Biochemist: The starting design is a nanobody against a HicB-like antitoxin domain-containing protein, with both chains numbered sequentially rather than by an antibody scheme.

Target: MKKDYYVYPAILEKSSDGYGIYFPDLPGCISFADTQEDALKEGREALGLHLSGIEEDNDSIPNPTPIEHIKLEQGEYAILIDVWMPPLRRKDTTVYKRKNVTLPSWLEEYASKQDVNFSEILAKALKQHLGLKDKKNTP

Nanobody: QLQLVESGGGLVQAGGSMRLSCAASGTFEIVAMGWHRQAPGKQRELVAKIFGGFTRYDDSVKGRFTISRDNTKNTVYLQMNSLKVEDTAVYYCAAKAWGDPANEYWGQGTQVTVSS

Predicted complex (target, then binder):
């Protein structure tokens, strides 16, 4: 049965060329970025894609090694990275569903004066809350 | 387990070149390989490391040393050009394996001596 949430240790390494990050328990799960923040972002995406690939192949997913058991060299740092899997399994086809919501009257008034699309803003906020990204905007 | 077999090393004049090789054997896939060195009376220090397409060099060897890896042979190379007397050290190959994050593996070391 597929899990929806995983946490794995990663090793982060800085050089003059940027940051490398890899997951020692997951062969081939490695990424690079220019900044520390981007390394975490790219690392989480690499983790999710790697786990999704293992799931699609019906292979067993390796257990994470406890972070305190990881051997580190000078210049390496161990961090924990989590990933929420359902968005990575979702098809690109969109079916819209209606949801009724209640907003404070002052907020609805201000938003209406700005001609906001409530559905669009709600969908964006939910995507951000759930950690979802558009595939075309992410490498 | 993972075993590392080093080759190369020896005596070279300053300004010369030398190439070190390190072959890994065993049942593990290699995530990273690299070279460290230890000069007399000093701590072992990283010289060059490679994992994926990412390389890392100590500042003292940038532009002079090049690390490369043949993943099909699990072999790492260190091309050392424009050698200086201060490059004299015992050079150690090191590797880390996928699925074995608690361990780091080391070769026996090979002496590199640069004469003026």
């Amino acid at each position: 049965m597929k899990k929806d949430y995983y946490v794995y240790p990663a090793i982060l390494e800085k050089s003059s060329d940027g940051y490398g990050i890899y997951f020692p328990d997951l062969p081939g799960c490695i990424s690079f970025a220019d900044t520390q923040e981007d390394a975490l972002k790219e690392g989480r995406e690499a983790l999710g894609l790697h786990l999704s690939g293992i799931e699609e192949d019906n292979d067993s997913i390796p257990n994470p090694t406890p972070i305190e058991h990881i051997k580190l060299e000078q210049g390496e740092y161990a961090i924990l990275i989590d990933v929420w899997m359902p968005p990575l399994r979702r098809k690109d086809t969109t079916v819209y569903k209606r949801k009724n919501v209640t907003l404070p009257s002052w907020l609805e008034e201000y938003a209406s004066k700005q001609d906001v699309n409530f559905s669009e803003i709600l969908a964006k906020a939910l995507k951000q809350h759930l950690g979802l990204k558009d595939k075309k905007n992410t490498p | 387990q993972l075993q590392l077999v080093e080759s190369g090393g020896g005596l070279v004049q300053a300004g010369g070149s030398m190439r070190l090789s390190c072959a890994a054997s065993g049942t593990f896939e290699i995530v990273a390989m690299g070279w460290h060195r230890q000069a007399p009376g000093k701590q072992r220090e990283l010289v060059a490391k490679i994992f994926g397409g990412f390389t890392r060099y100590d500042d003292s060897v940038k532009g002079r040393f090049t690390i490369s890896r043949d993943n099909t042979k699990n072999t790492v190379y260190l091309q050392m050009n424009s050698l200086k007397v201060e490059d004299t050290a015992v050079y150690y190959c090191a590797a880390k394996a996928w699925g074995d994050p608690a361990n780091e593996y080391w070769g026996q070391g090979t002496q590199v001596t640069v004469s003026s």

How does it sit?

Structural biologist: All structures and outcomes here are computed, not measured. In CDR2, Phe51 and Phe54 cover the target's strands around Gly20 and Phe32, while the binder's Lys49 and Arg56 pair with target Glu13. In CDR3, Trp98 lies along the target's Tyr22 to Gly28 stretch, Lys96 pairs with its Glu76, and Pro101 nestles among its Pro24, Thr65 and Ile70.

Biochemist: What does the mutation F28L do?

Structural biologist: It ranks higher and becomes the parent. Neither side chain at this CDR1 position keeps hold of the target, so contacts don't explain the gain.

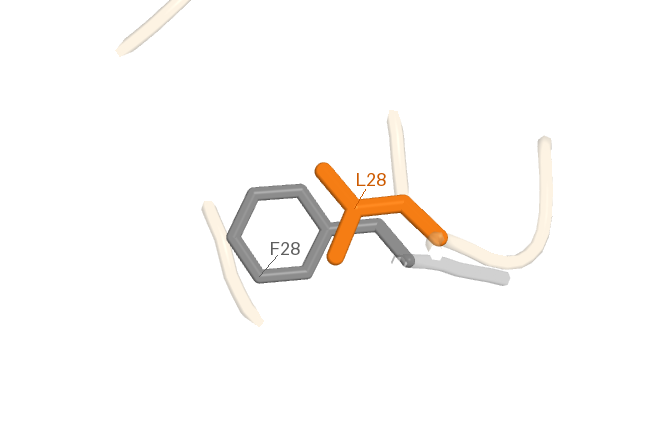
F28L, with the old side chain gray and the new orange; target residues, blue in close-ups, are too distant to appear. The close-ups each come from a single predicted structure, whose polar contacts are dashed; the discussion ignores those that don't recur across predictions.

Biochemist: And K96R+A102L?

Structural biologist: Predicted binding is greatly reduced, so the parent stays. Arg96 keeps lysine's bonds to target Glu76 and the Lys71 backbone, adding one to Tyr22. Leu102 leans on target His69, which alanine only grazes, and neighbouring Pro101 loses target Ile70. The extra bulk may displace CDR3.

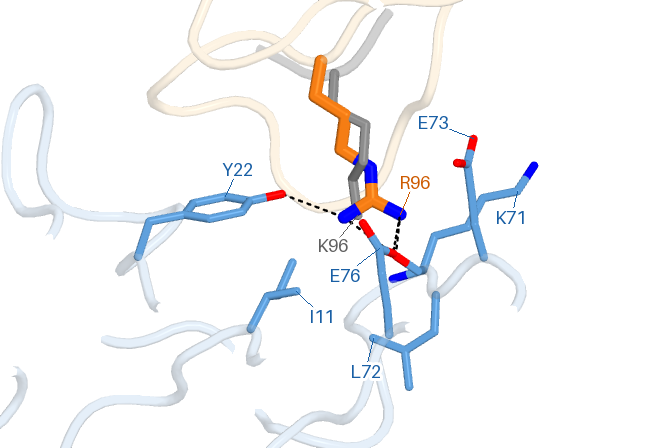
K96R beside target Tyr22, Lys71 and Glu76.

Biochemist: What about R56K+K96S?

Structural biologist: That comes out far behind in the prediction, with no reliable placement. In the parent, Arg56 bonds to target Glu13 and the Gln74 backbone. Lysine offers fewer hydrogen-bonding directions, and serine at 96 cannot form a salt bridge, so either change could contribute.

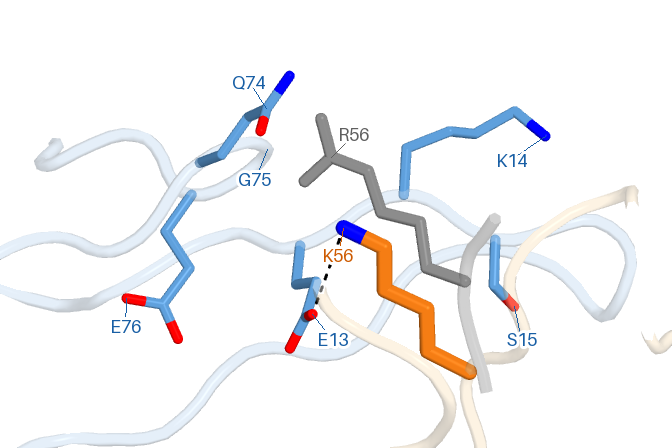
R56K near target Glu13, Gln74 and Gly75.

Biochemist: How does F54E+W98Y fare?

Structural biologist: It ranks far lower, and its pose is uncertain. Glutamate puts a charge where Phe54 covers target Tyr19, Gly20 and Phe32, while tyrosine offers less surface than Trp98. Lost nonpolar packing is a plausible cause.

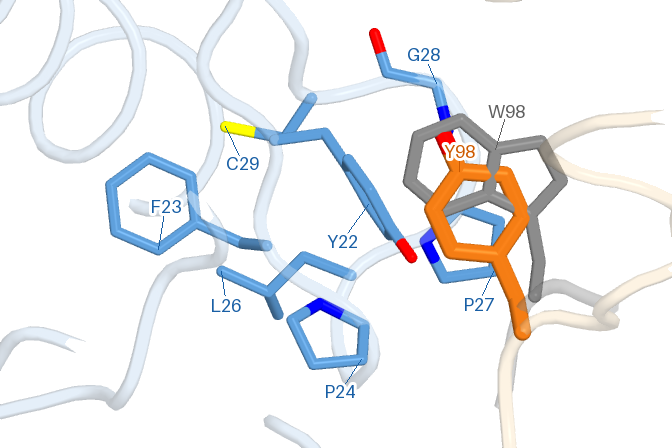
W98Y along target Tyr22 to Cys29.

Biochemist: Next is V31Y+F51I+F54W.

Structural biologist: Predicted affinity decreases sharply, and no clear binding mode emerges. Val31 and Phe51 both touch target Tyr22 in the parent. Enlarging positions 31 and 54 while branching 51 may spoil the fit against the strands.

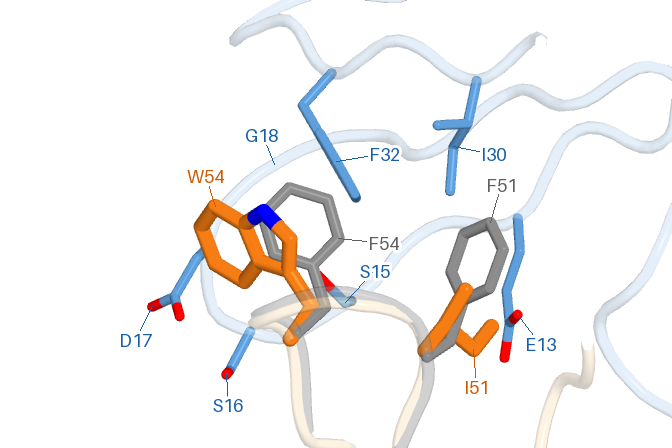
F54W and F51I overlaid on the parent's pose, near target Ser15, Ile30 and Phe32.

Biochemist: And F51L+K96R?

Structural biologist: Predicted binding is improved, and both carry forward. Leu51 retains target Tyr22, Ile30 and Phe32 but gives up Gly20, so a ring seems unnecessary. Arg96 preserves lysine's bonds, and Arg56 gains target Ser15. Arginine's presence here casts suspicion on A102L in the earlier pairing.

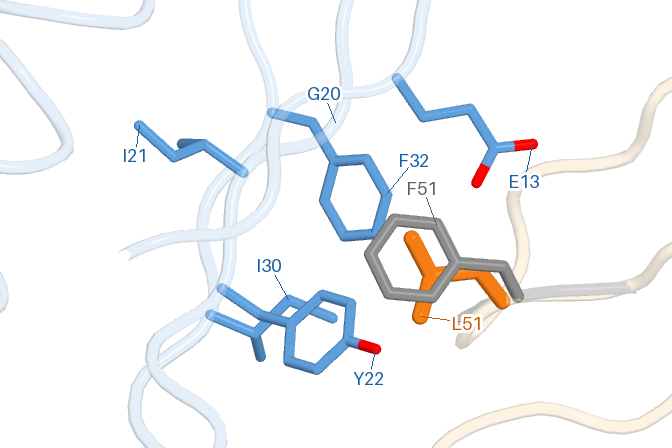
F51L among target Gly20, Tyr22, Ile30 and Phe32.

Biochemist: What happens with K49R+L51F+D100T?

Structural biologist: It is predicted to impair binding severely, leaving no trustworthy pose. The parent's Lys49 reaches target Glu13, Glu73 and Glu76, whereas Asp100 has no lasting partner. Arginine keeps the charge but might crowd the restored Phe51.

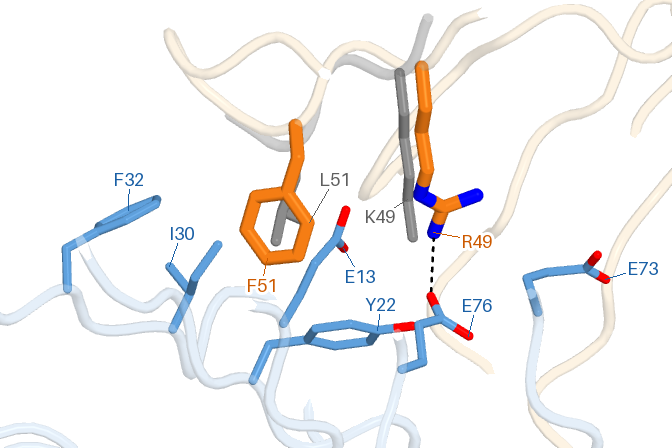
L51F and K49R near target Glu13, Tyr22 and Glu76.

Biochemist: And the round with P101T+E104Y?

Structural biologist: It ranks much lower. Thr101 keeps proline's contacts and adds a hydrogen bond to target Thr65, Tyr104 rests on target Lys71 and Glu73, and Arg96 gains target Ile11 and Tyr22. Lys49 does lose its bridge to target Glu73, but contacts explain the drop poorly. Perhaps proline's rigidity matters.

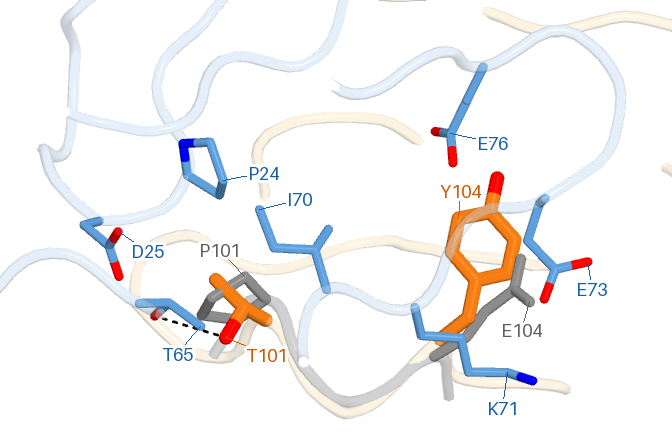
P101T and E104Y with target Thr65, Lys71 and Glu73.

Biochemist: What about A102N alone?

Structural biologist: Predicted affinity decreases steeply. Like leucine, asparagine settles against target His69 while Pro101 loses target Ile70; Arg56 also leaves target Ser15. This isolated change suggests that position 102 needs to stay small.

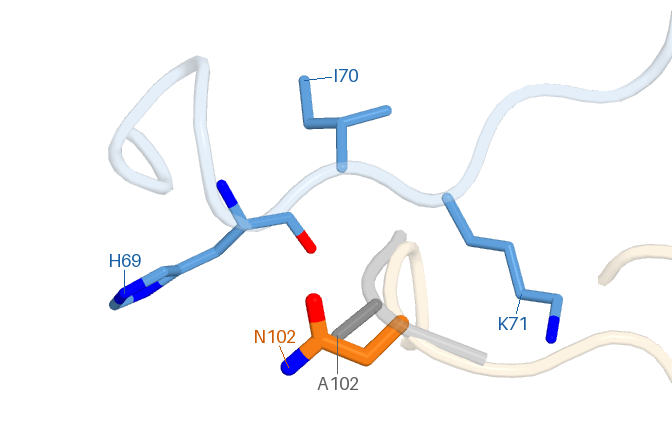
A102N beside target His69, Ile70 and Lys71.

Biochemist: How about L51V+R56N+R96N?

Structural biologist: That falls far behind in the prediction. Val51 keeps only target Tyr22, losing Ile30 and Phe32. Asn56 hydrogen-bonds to target Glu13 and the Lys14 backbone, and Asn96 merely brushes target Glu73. Both arginine salt bridges vanish, so reach and charge probably both suffer.

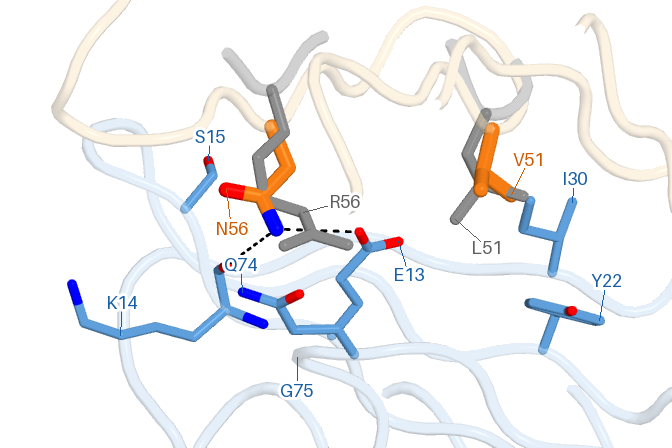
R56N and L51V near target Glu13, Lys14, Tyr22 and Ile30.

Biochemist: And F54Y+R96Q?

Structural biologist: Predicted binding is much reduced, and the nanobody finds no definite position. Glutamine cannot replace the salt bridge to target Glu76, and tyrosine adds a hydroxyl to the ring lying against the target's Ser15 loop. Their effects can't be separated.

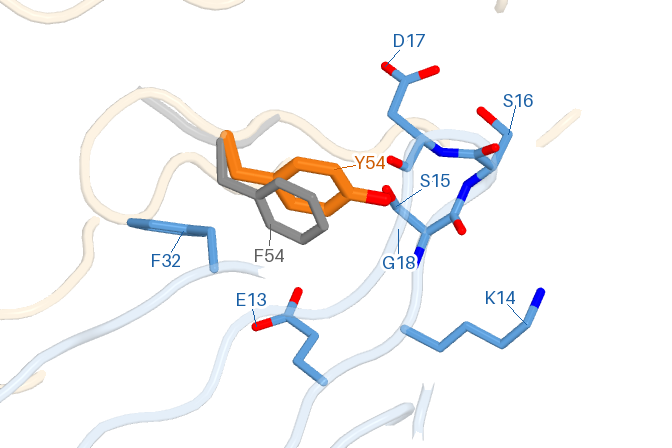
F54Y superimposed on the parent's pose, by target Ser15, Asp17 and Phe32.

Biochemist: What does E29R+L51I+P101L give?

Structural biologist: A far lower ranking, without a dependable structure. The parent's Glu29 only skims target Pro27, so I suspect the more engaged positions: isoleucine reshapes 51, and leucine removes proline's backbone constraint at 101.

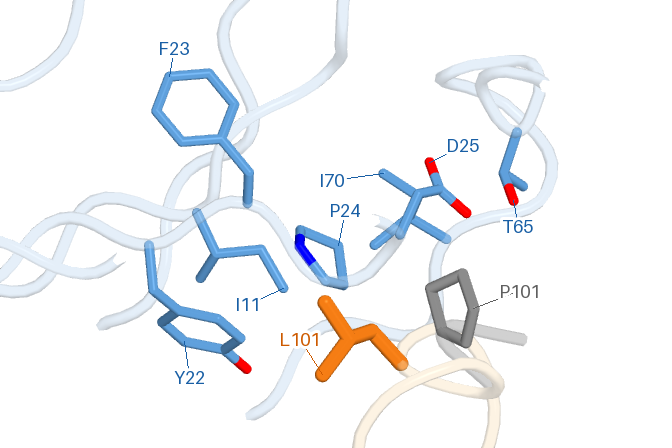
P101L placed on the parent's pose, among target Pro24, Thr65 and Ile70.

Biochemist: Then G53R+F54L+E104T?

Structural biologist: This comes out ahead in the prediction and is the new parent. Arg53 reaches target Phe32, which glycine doesn't, although Leu51 lets go of it. Leu54 keeps phenylalanine's partners. Thr104 touches target Lys71 and hydrogen-bonds to Glu73, where glutamate puts like charges together. Relieving that repulsion may help, though no mutation is isolated.

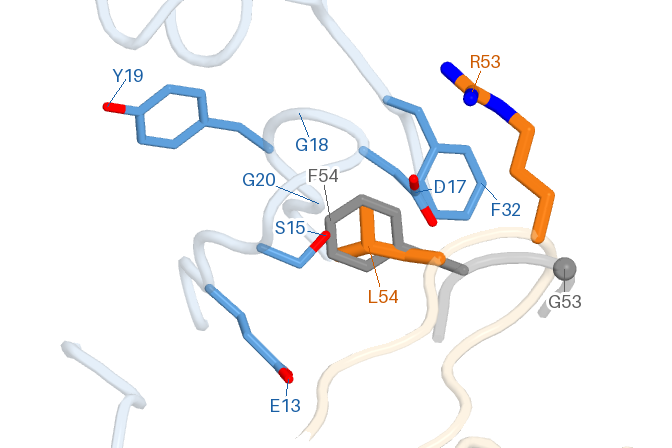
F54L and G53R against target Ser15, Tyr19 and Phe32.

Biochemist: How does L54T+R56K+W98Y compare?

Structural biologist: It ranks lower and is dropped. Thr54 holds only target Phe32, Lys56 keeps just the bridge to target Glu13, and Tyr98 loses target Cys29. Each smaller side chain covers less, which probably accounts for the decline.

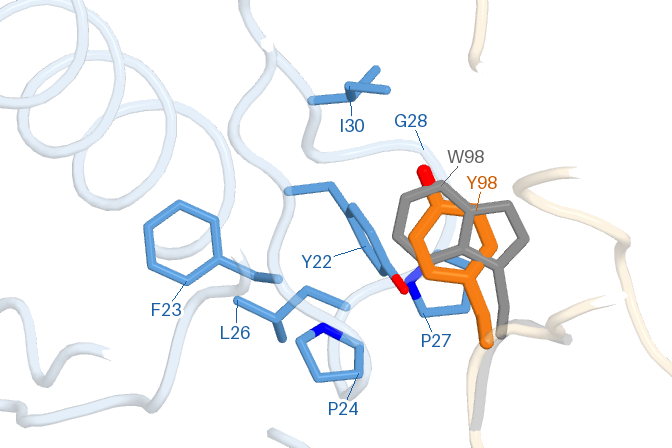
W98Y beside target Tyr22, Pro24 and Pro27.

Biochemist: And A32S+K49N+G99L?

Structural biologist: Predicted affinity increases, and all three join the parent. Leu99 keeps glycine's backbone bond to target Pro24 and adds packing against Asp25 and Pro27. Asn49 trades salt bridges to target Glu13 and Glu76 for a hydrogen bond to Glu13, while position 32 still has no steady contact. Framework Leu46 gains target Gln74, Leu51 gains target Gly20, and Trp98 loses target Cys29. The new packing may outweigh the lost charge.

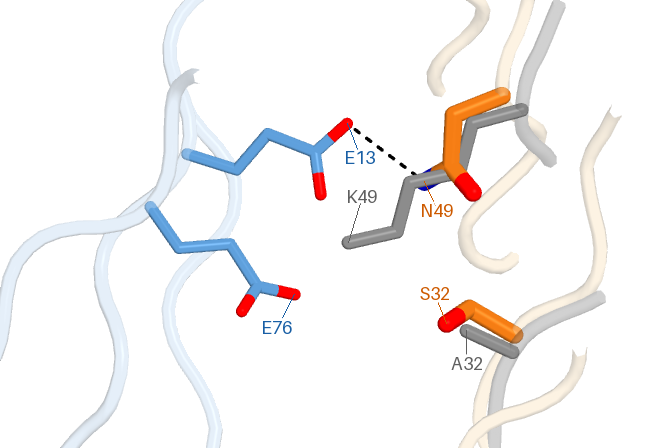
K49N and A32S with target Glu13 and Glu76.

Biochemist: What about R96N+P101M?

Structural biologist: It is predicted to impair binding heavily, with no convincing pose. It removes both the charge facing target Glu76 and the rigid ring against target Pro24, Thr65 and Ile70, plausibly loosening CDR3.

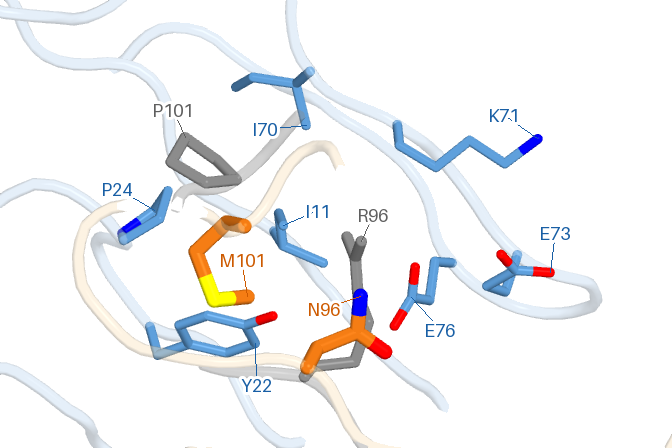
P101M and R96N overlaid on the parent's pose, near target Pro24, Ile70 and Glu76.

Biochemist: Which design is best overall?

Structural biologist: The one carrying F28L+A32S+K49N+F51L+G53R+F54L+K96R+G99L+E104T. It ranks far above the start, with a confidently predicted interface.

Sequence: QLQLVESGGGLVQAGGSMRLSCAASGTLEIVSMGWHRQAPGKQRELVANILGRLTRYDDSVKGRFTISRDNTKNTVYLQMNSLKVEDTAVYYCAARAWLDPANTYWGQGTQVTVSS

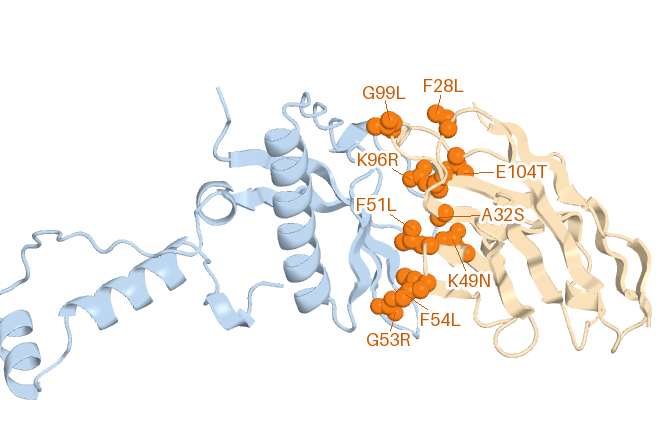
The final complex, target pale blue and binder pale orange, with mutated side chains as orange spheres.

Biochemist: So what does this target want from a binder?

Structural biologist: The predictions favor long, positive side chains at binder positions 56 and 96, facing target Glu13 and Glu76, and a neutral threonine at 104 beside target Glu73. They favor hydrophobic cover too: leucines at 51 and 54 over the strands and adjoining loop, Trp98 and Leu99 along the target's Pro24 to Pro27 loop, and rigid Pro101 against target Ile70.

They argue against enlarging Ala102, neutralizing 96, shortening Arg56, replacing Trp98 or Pro101, and putting beta-branched residues at 51. Only the first of those warnings rests on a single mutation; the others are inferred from combinations.